A Minibinder for a DUF2384 Protein, Mutant by Mutant

The starting design is a 67-residue minibinder that lays two helices against a DUF2384 domain-containing protein from Pseudomonadota.

Target sequence: MAGQLQDVSIPHDVQERTALVTFIKIAEAWGLTTDQQIVLLGAPARSTFFKWKKEGGAIPSDTLERISHVFSIYKCLNILFPDPQRADQWIKRENKYWHGRSALDHMMKGRMADLIDVRRYLDAQRGG

Starting binder: MSEYSKFKARMLREELDDLDEVRKKLRESRDKHKDDEKKREKYNIALEILEAMMKELKYAYDYIESQ

Predicted structure:
Amino acid sequence: MAGQLQDVSIPHDVQERTALVTFIKIAEAWGLTTDQQIVLLGAPARSTFFKWKKEGGAIPSDTLERISHVFSIYKCLNILFPDPQRADQWIKRENKYWHGRSALDHMMKGRMADLIDVRRYLDAQRGG
Amino acid sequence: MSEYSKFKARMLREELDDLDEVRKKLRESRDKHKDDEKKREKYNIALEILEAMMKELKYAYDYIESQ
């Protein structure tokens, strides 16, 4: 009942835009460049990314899934590191698990699986 | 509601519970730094992000529960 969401709560496109805005806040906290943000979102055209930010628009389901993984990564970091500065800095720290590359370097390969790898690594650190 | 929908709702509830616990711990830690506005600001930024994430997940949860 897609129309029911539009009728009784916020419109679907508004929800997608607020998810994107939250993603951008995370990316800014991590100190990511615009190009790095675009890679995390599945490499939309640069003009498409700025259109989403400015006007909203239909965000592909793959991009929304990527955002959900970024949310989970952010959550796990703030569980593992009580100091937010340390939590935000972790994504760029060199890591032996990725042979001296950072989790961010790993995610810049651009595949959905690369985001999932980082999420799973952090999940294992929590309760492993 | 389908078994898949029930599973998804449970996963969202667990995520929301995790976020709420992190949010509470961050507030407690922030409140220990009452005279350090720069450090408190780092906590406030993290809290803002966590609260926005919870809002998005609660919307998804409420939608599934309304099916």
């Amino acid at each position: 009942m897609a129309g029911q969401l539009q009728d009784v709560s916020i419109p679907h496109d508004v929800q997608e835009r607020t998810a994107l805005v939250t993603f951008i806040k995370i990316a800014e906290a991590w100190g990511l460049t615009t190009d790095q943000q675009i890679v995390l979102l599945g490499a939309p055209a640069r003009s498409t990314f700025f259109k989403w930010k400015k006007e909203g628009g239909a965000i592909p389901s793959d991009t929304l899934e990527r955002i959900s993984h970024v949310f989970s990564i952010y959550k796990c970091l703030n569980i593992l590191f009580p100091d937010p500065q340390r939590a935000d800095q972790w994504i760029k720290r060199e890591n032996k698990y990725w042979h001296g590359r950072s989790a961010l370097d790993h995610m810049m390969k651009g595949r959905m699986a690369d985001l999932i790898d980082v999420r799973r690594y952090l999940d294992a650190q929590r309760g492993g | 509601m389908s078994e898949y929908s029930k599973f998804k709702a449970r996963m969202l509830r667990e995520e929301l519970d995790d976020l709420d616990e992190v949010r509470k711990k961050l507030r407690e830690s922030r409140d220990k730094h009452k005279d350090d506005e720069k450090k408190r600001e780092k906590y406030n930024i993290a809290l803002e992000i966590l609260e926005a994430m919870m809002k998005e997940l609660k919307y998804a949860y409420d939608y599934i529960e309304s099916q």

The binder's first helix runs past target K75, N78 and I79, forming salt bridges through E15 and D18. Its second helix stretches from the target's P84, across Y74 and F71, to Q15 and I10. All structures and binding effects here are computed, and none is measured. Each mutant is compared with the parent, meaning the best design so far.

Mutant 1. What does E56→V do to the binder's second helix? Prediction: binding is improved. Binder E56 hydrogen-bonds to target T18 and the backbone of A19, while lying against T18, A19 and F71. Valine keeps that packing and gives up those bonds, and its own backbone bonds to target Q15. A small nonpolar group probably suits this partly hydrophobic spot better than a carboxylate, which is costly to strip of water. This mutant becomes the parent.

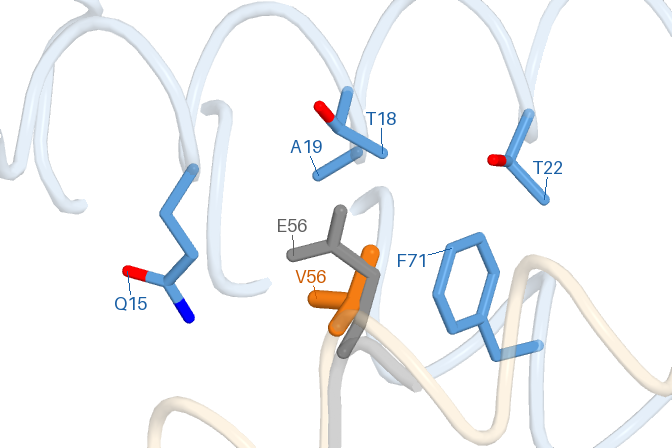
E56→V beside target Q15, T18, A19, T22 and F71, with the old side chain gray, the new one orange and the target blue. Throughout, dashed lines are the polar contacts of just the one model drawn; the discussion ignores those that don't recur across predictions.

Mutant 2. How does the neighboring mutation K55→L fare? Prediction: binding is unchanged. The binder's lysine has no lasting contact with the target, and leucine only grazes target T18, apparently burying too little surface to matter. The parent stays.

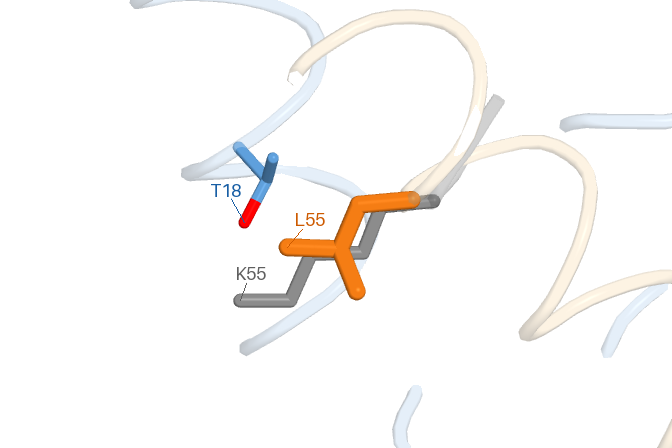
K55→L with target T18.

Mutant 3. What follows from combining L26→A, A46→S and M53→E? Prediction: a large loss, with no reliable binding pose. In the parent, binder L26 and A46 rest on target P84, while M53 lies against target F71 and Y74. The mutations shrink one nonpolar contact, make another polar and bring a charge toward aromatic rings. Any of these could be costly, and their effects cannot be separated. The set is discarded.

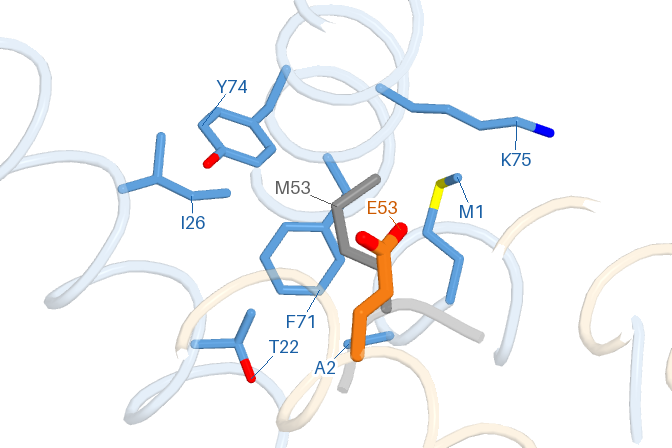
M53→E, with target residues including T22, I26, F71 and Y74.

Mutant 4. Does Y63→L, near the binder's C-terminus, make a difference? Prediction: the mutation is harmless but brings no gain. Tyrosine touches target H12, whereas leucine touches target D7. Elsewhere, binder E15 gains a hydrogen bond to target S72, and binder K42 meets target Q85. The contacts shift without a net effect, and the parent is kept.

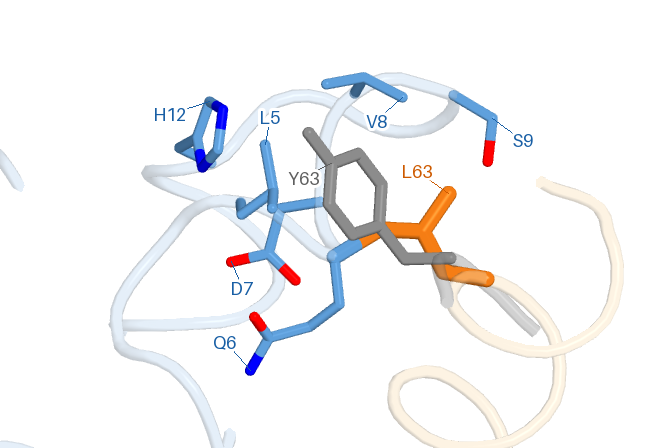
Y63→L near target D7, V8, S9 and H12.

Mutant 5. What happens when L50→F puts a ring in the middle of the interface? Prediction: neither a gain nor a loss. Leucine contacts target Y74, and phenylalanine extends this to K75 and N78. Binder K42 and Y63 also pick up target Q85 and P11, respectively. The site seems to have room for the ring, but a longer contact list need not mean better predicted binding. The mutation is not kept.

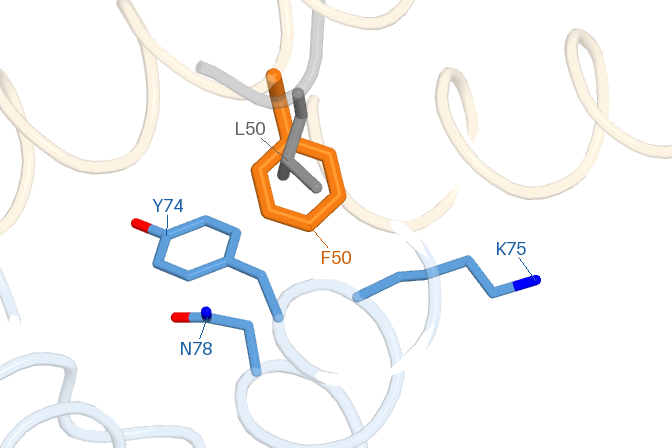
L50→F with target Y74, K75 and N78.

Mutant 6. How about L19→E, next to the target's K75? Prediction: binding is greatly reduced. Binder L19 packs against that lysine, but glutamate holds no stable contact with the target, and the binder's pose shifts. Although opposite charges might suggest a salt bridge, lysine also has a long hydrocarbon stem, and covering it is probably the leucine's job. The parent keeps L19.

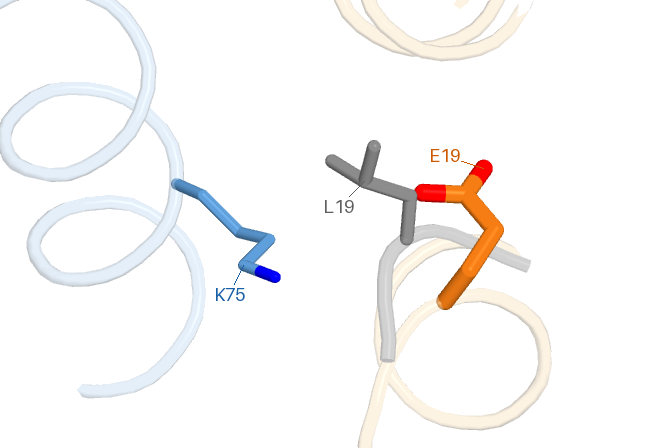
L19→E with target K75.

Mutant 7. What comes of L26→F in the first helix? Prediction: no appreciable change in binding. Phenylalanine retains the leucine's contact with target P84 and also reaches target N78. The ring fits, yet extra nonpolar bulk alone seems to earn nothing here. The parent is retained.

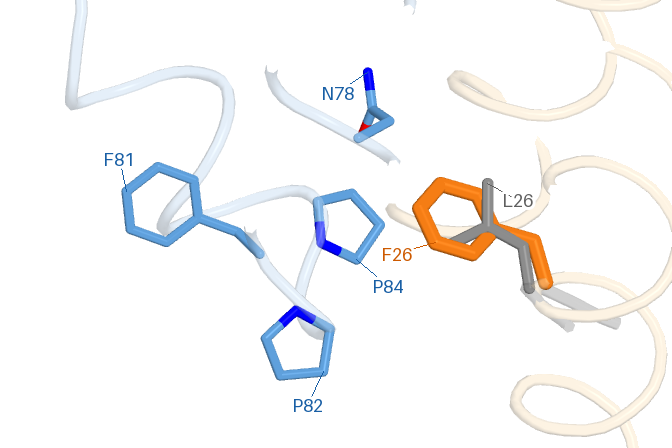
L26→F with target N78, F81, P82 and P84.

Mutant 8. What is the joint effect of K39→R, Y43→F and I49→L? Prediction: the trio is harmless, with no advantage. Binder position 39 loses its salt bridge to target D83. Binder F43 still sits on target P84, and L49 meets target K25, I26 and Y74 as isoleucine does. The binder's E15 and K42 gain contacts with target S72 and Q85, respectively. Conserved packing may explain the tolerance, though small effects could cancel. None is carried forward.

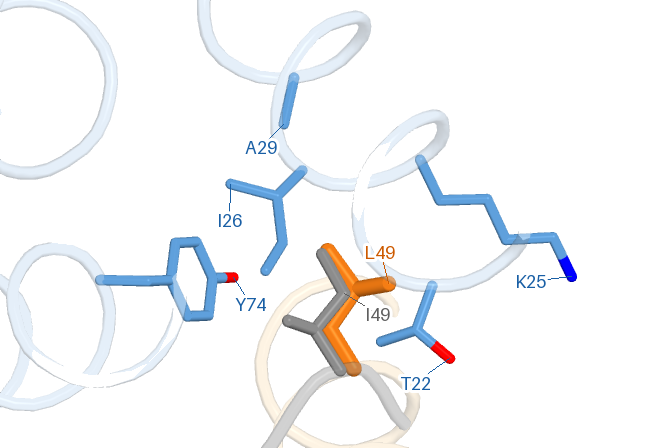
I49→L among target T22, K25, I26, A29 and Y74.

Mutant 9. Where do D18→K, L26→T and I49→W lead? Prediction: the combination is highly unfavorable, leaving no trustworthy pose. Binder D18 forms salt bridges with target K75 and R126, which a lysine would be expected to repel. Threonine offers target P84 less nonpolar surface than leucine, and tryptophan may crowd the space by target K25, I26 and Y74. These explanations are inferences, and no single mutation can be blamed. The parent stands.

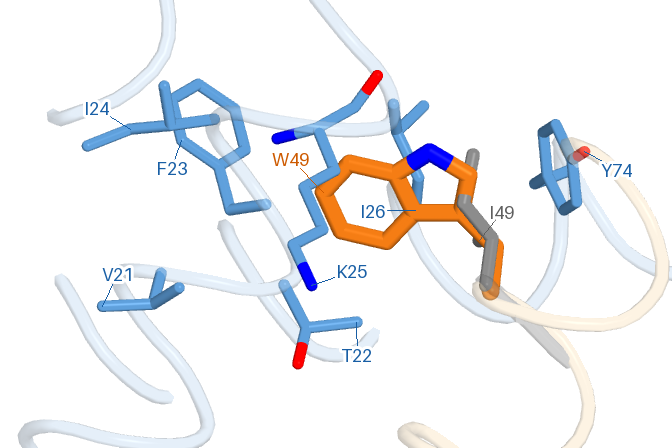
I49→W laid onto the parent's pose, with target residues including T22, K25, I26 and Y74.

Mutant 10. What do E15→D, K25→R and L26→Y do together? Prediction: a gain in binding. Binder D15 keeps the salt bridge to target K75, though not the glutamate's packing. Binder K25 has no steady partner, whereas R25 hydrogen-bonds to the backbone of target N78 and P82. Binder Y26 keeps the contact with target P84, adds N78 and D83, and hydrogen-bonds to N78. In addition, binder D18 now touches target I79, and K42 touches target P84 and Q85. The new hydrogen bonds around this target loop plausibly help, but the credit belongs to the set. All three mutations enter the new parent.

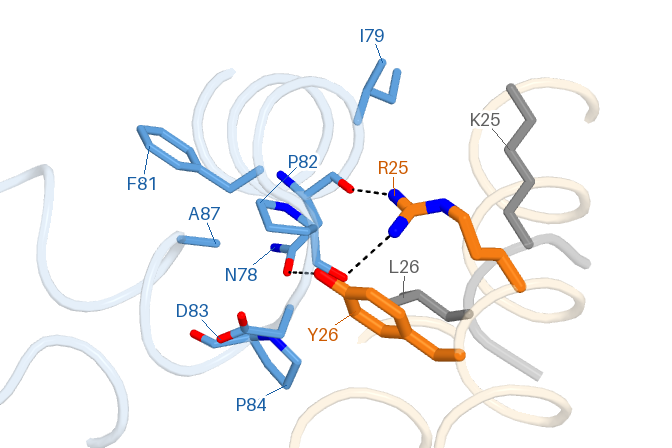
L26→Y and K25→R, with target residues including N78, P82, D83 and P84.

Mutant 11. Does K8→I matter, early in the first helix? Prediction: binding stays level. The binder's lysine brushes target Q4 and D7, while isoleucine settles against Q4. Binder Y4 and M11 also gain contacts, with target D7 and Q4 respectively. These peripheral contacts near the target's N-terminus appear to contribute little, and the parent does not change.

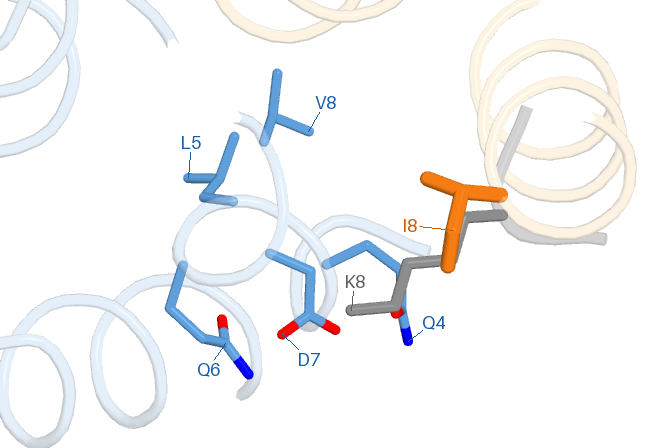
K8→I beside target residues Q4 through V8.

Mutant 12. And if K8→I comes with D18→E and Y59→L? Prediction: binding is again unchanged. Binder I8 now only skims target V8. E18 preserves the aspartate's salt bridges to target K75 and R126 and its packing with K75 and I79, suggesting that either acid can serve. Binder L59 keeps the tyrosine's contact with target Q15 but loses P11. The set is not adopted.

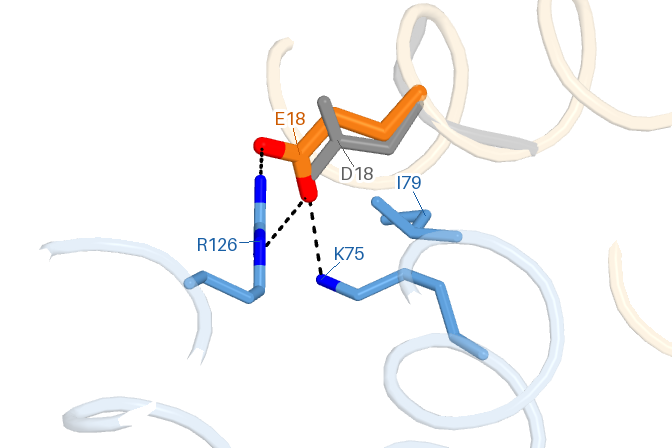
D18→E with target K75, I79 and R126.

Mutant 13. What does Y26→H do beside the target loop? Prediction: the swap is harmless, without improving binding. Histidine still hydrogen-bonds to target N78, and packs with P82 and P84 where tyrosine packs with N78, D83 and P84. The hydrogen bond to the target's P82 backbone passes from binder R25 to Y43, and binder K42 leaves target P84. Another polar ring can apparently fill the role, but the parent keeps tyrosine.

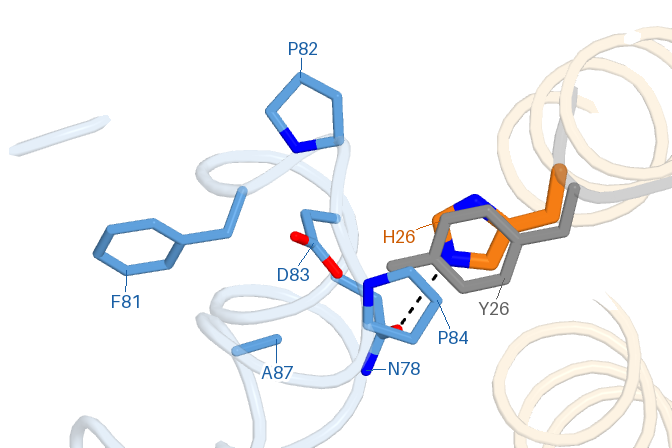
Y26→H, with target residues including N78, P82, D83 and P84.

Mutant 14. How does M53→L play out at the target's aromatic patch? Prediction: no real gain or loss. Methionine reaches target F71 and Y74, but leucine reaches only F71. Binder L50 also loses target Y74 and V56 loses target F71, while binder R25 gains a hydrogen bond to the target's F81 backbone. The contacts do not readily explain why thinner packing is tolerated. Methionine stays.

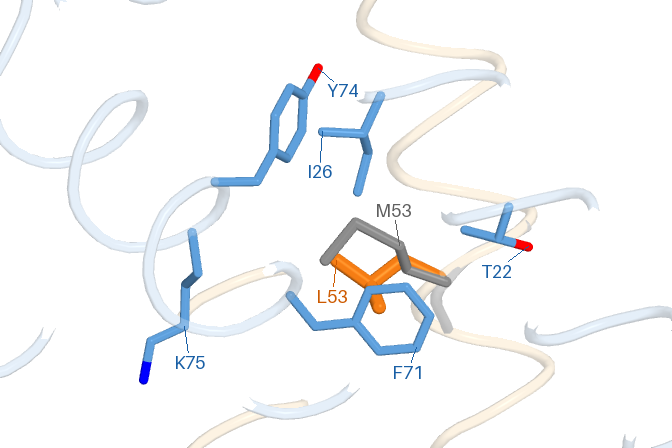
M53→L with target T22, I26, F71, Y74 and K75.

Mutant 15. What results from K8→I, K42→Q and Y59→L? Prediction: the set is computed to be neutral. Binder Q42 keeps contact with target Q85 but gives up the lysine's packing on P84 and its salt bridge to D88. Binder I8 rests on target Q4, and L59 trades target P11 and Q15 for a faint touch on I10. Binder Y63 gains packing on target I10 and a hydrogen bond to the S9 backbone, which may offset the losses. The parent is unchanged.

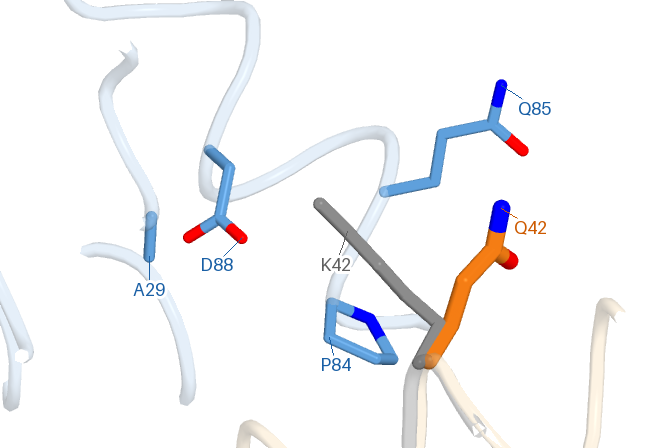
K42→Q with target A29, P84, Q85 and D88.

Mutant 16. What about Y4→R and V22→I alongside K42→Q? Prediction: binding matches the parent's. Binder Y4 has only glancing contact with target G3 and Q4, and arginine finds no stable partner. Binder I22 adds target K75 to the valine's contacts with N78 and I79. Binder Q42 again retains only target Q85, so the salt bridge to D88 looks dispensable in both combinations. These mutations are left behind.

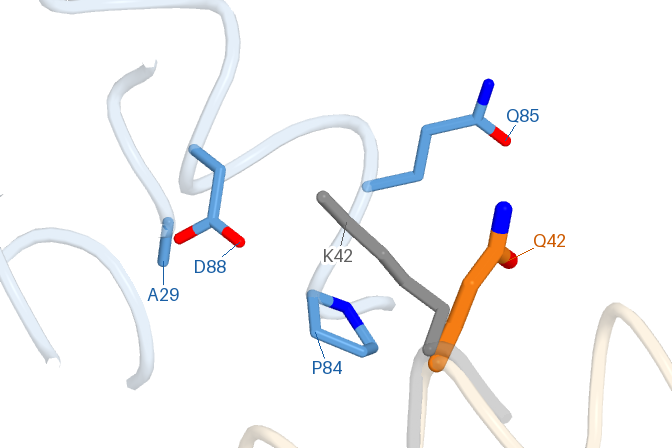
K42→Q in this mutant, near target A29, P84, Q85 and D88.

The best design overall is mutant 10, which carries E15→D, K25→R, L26→Y and E56→V. It shows a large predicted gain over the starting design, and its interface is modelled with confidence.

Final binder: MSEYSKFKARMLREDLDDLDEVRKRYRESRDKHKDDEKKREKYNIALEILEAMMKVLKYAYDYIESQ

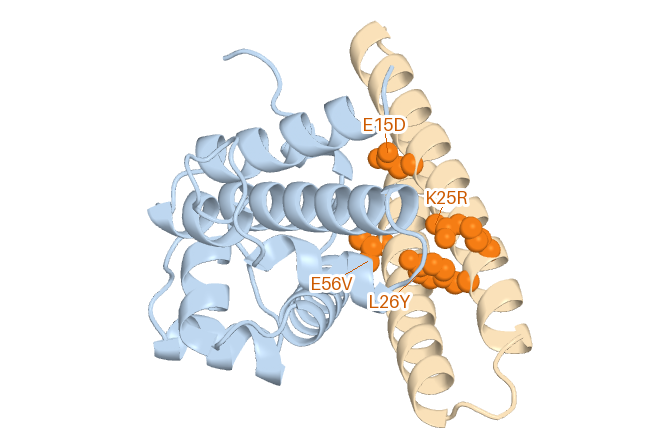
The whole final complex, with the target pale blue, the binder pale orange and the side chains that differ from the start as orange spheres.

For this target, the predictions favor a nonpolar strip along the binder's second helix: I49, L50, M53 and V56 cover the surface formed by target T18, A19, I26, F71 and Y74. Valine is preferred to glutamate at binder position 56, and modest hydrophobic swaps at 49, 50 and 53 are tolerated. Around target K75, the favored arrangement pairs acids at binder positions 15 and 18, the latter also reaching target R126, with nonpolar packing from 19 and 22. At target N78 through P84, it combines binder R25 with a hydrogen-bonding ring at 26, tyrosine or histidine, while binder Y43 and A46 rest on P84.

The clearest thing to avoid is glutamate in place of binder L19. Large predicted losses also accompany combinations that shrink binder position 26 while either making 46 and 53 polar, or reversing the charge at 18 and enlarging 49 to tryptophan, though the individual causes remain unresolved. The changes tried at binder positions 4, 8, 39, 42, 55, 59 and 63 bring no predicted benefit.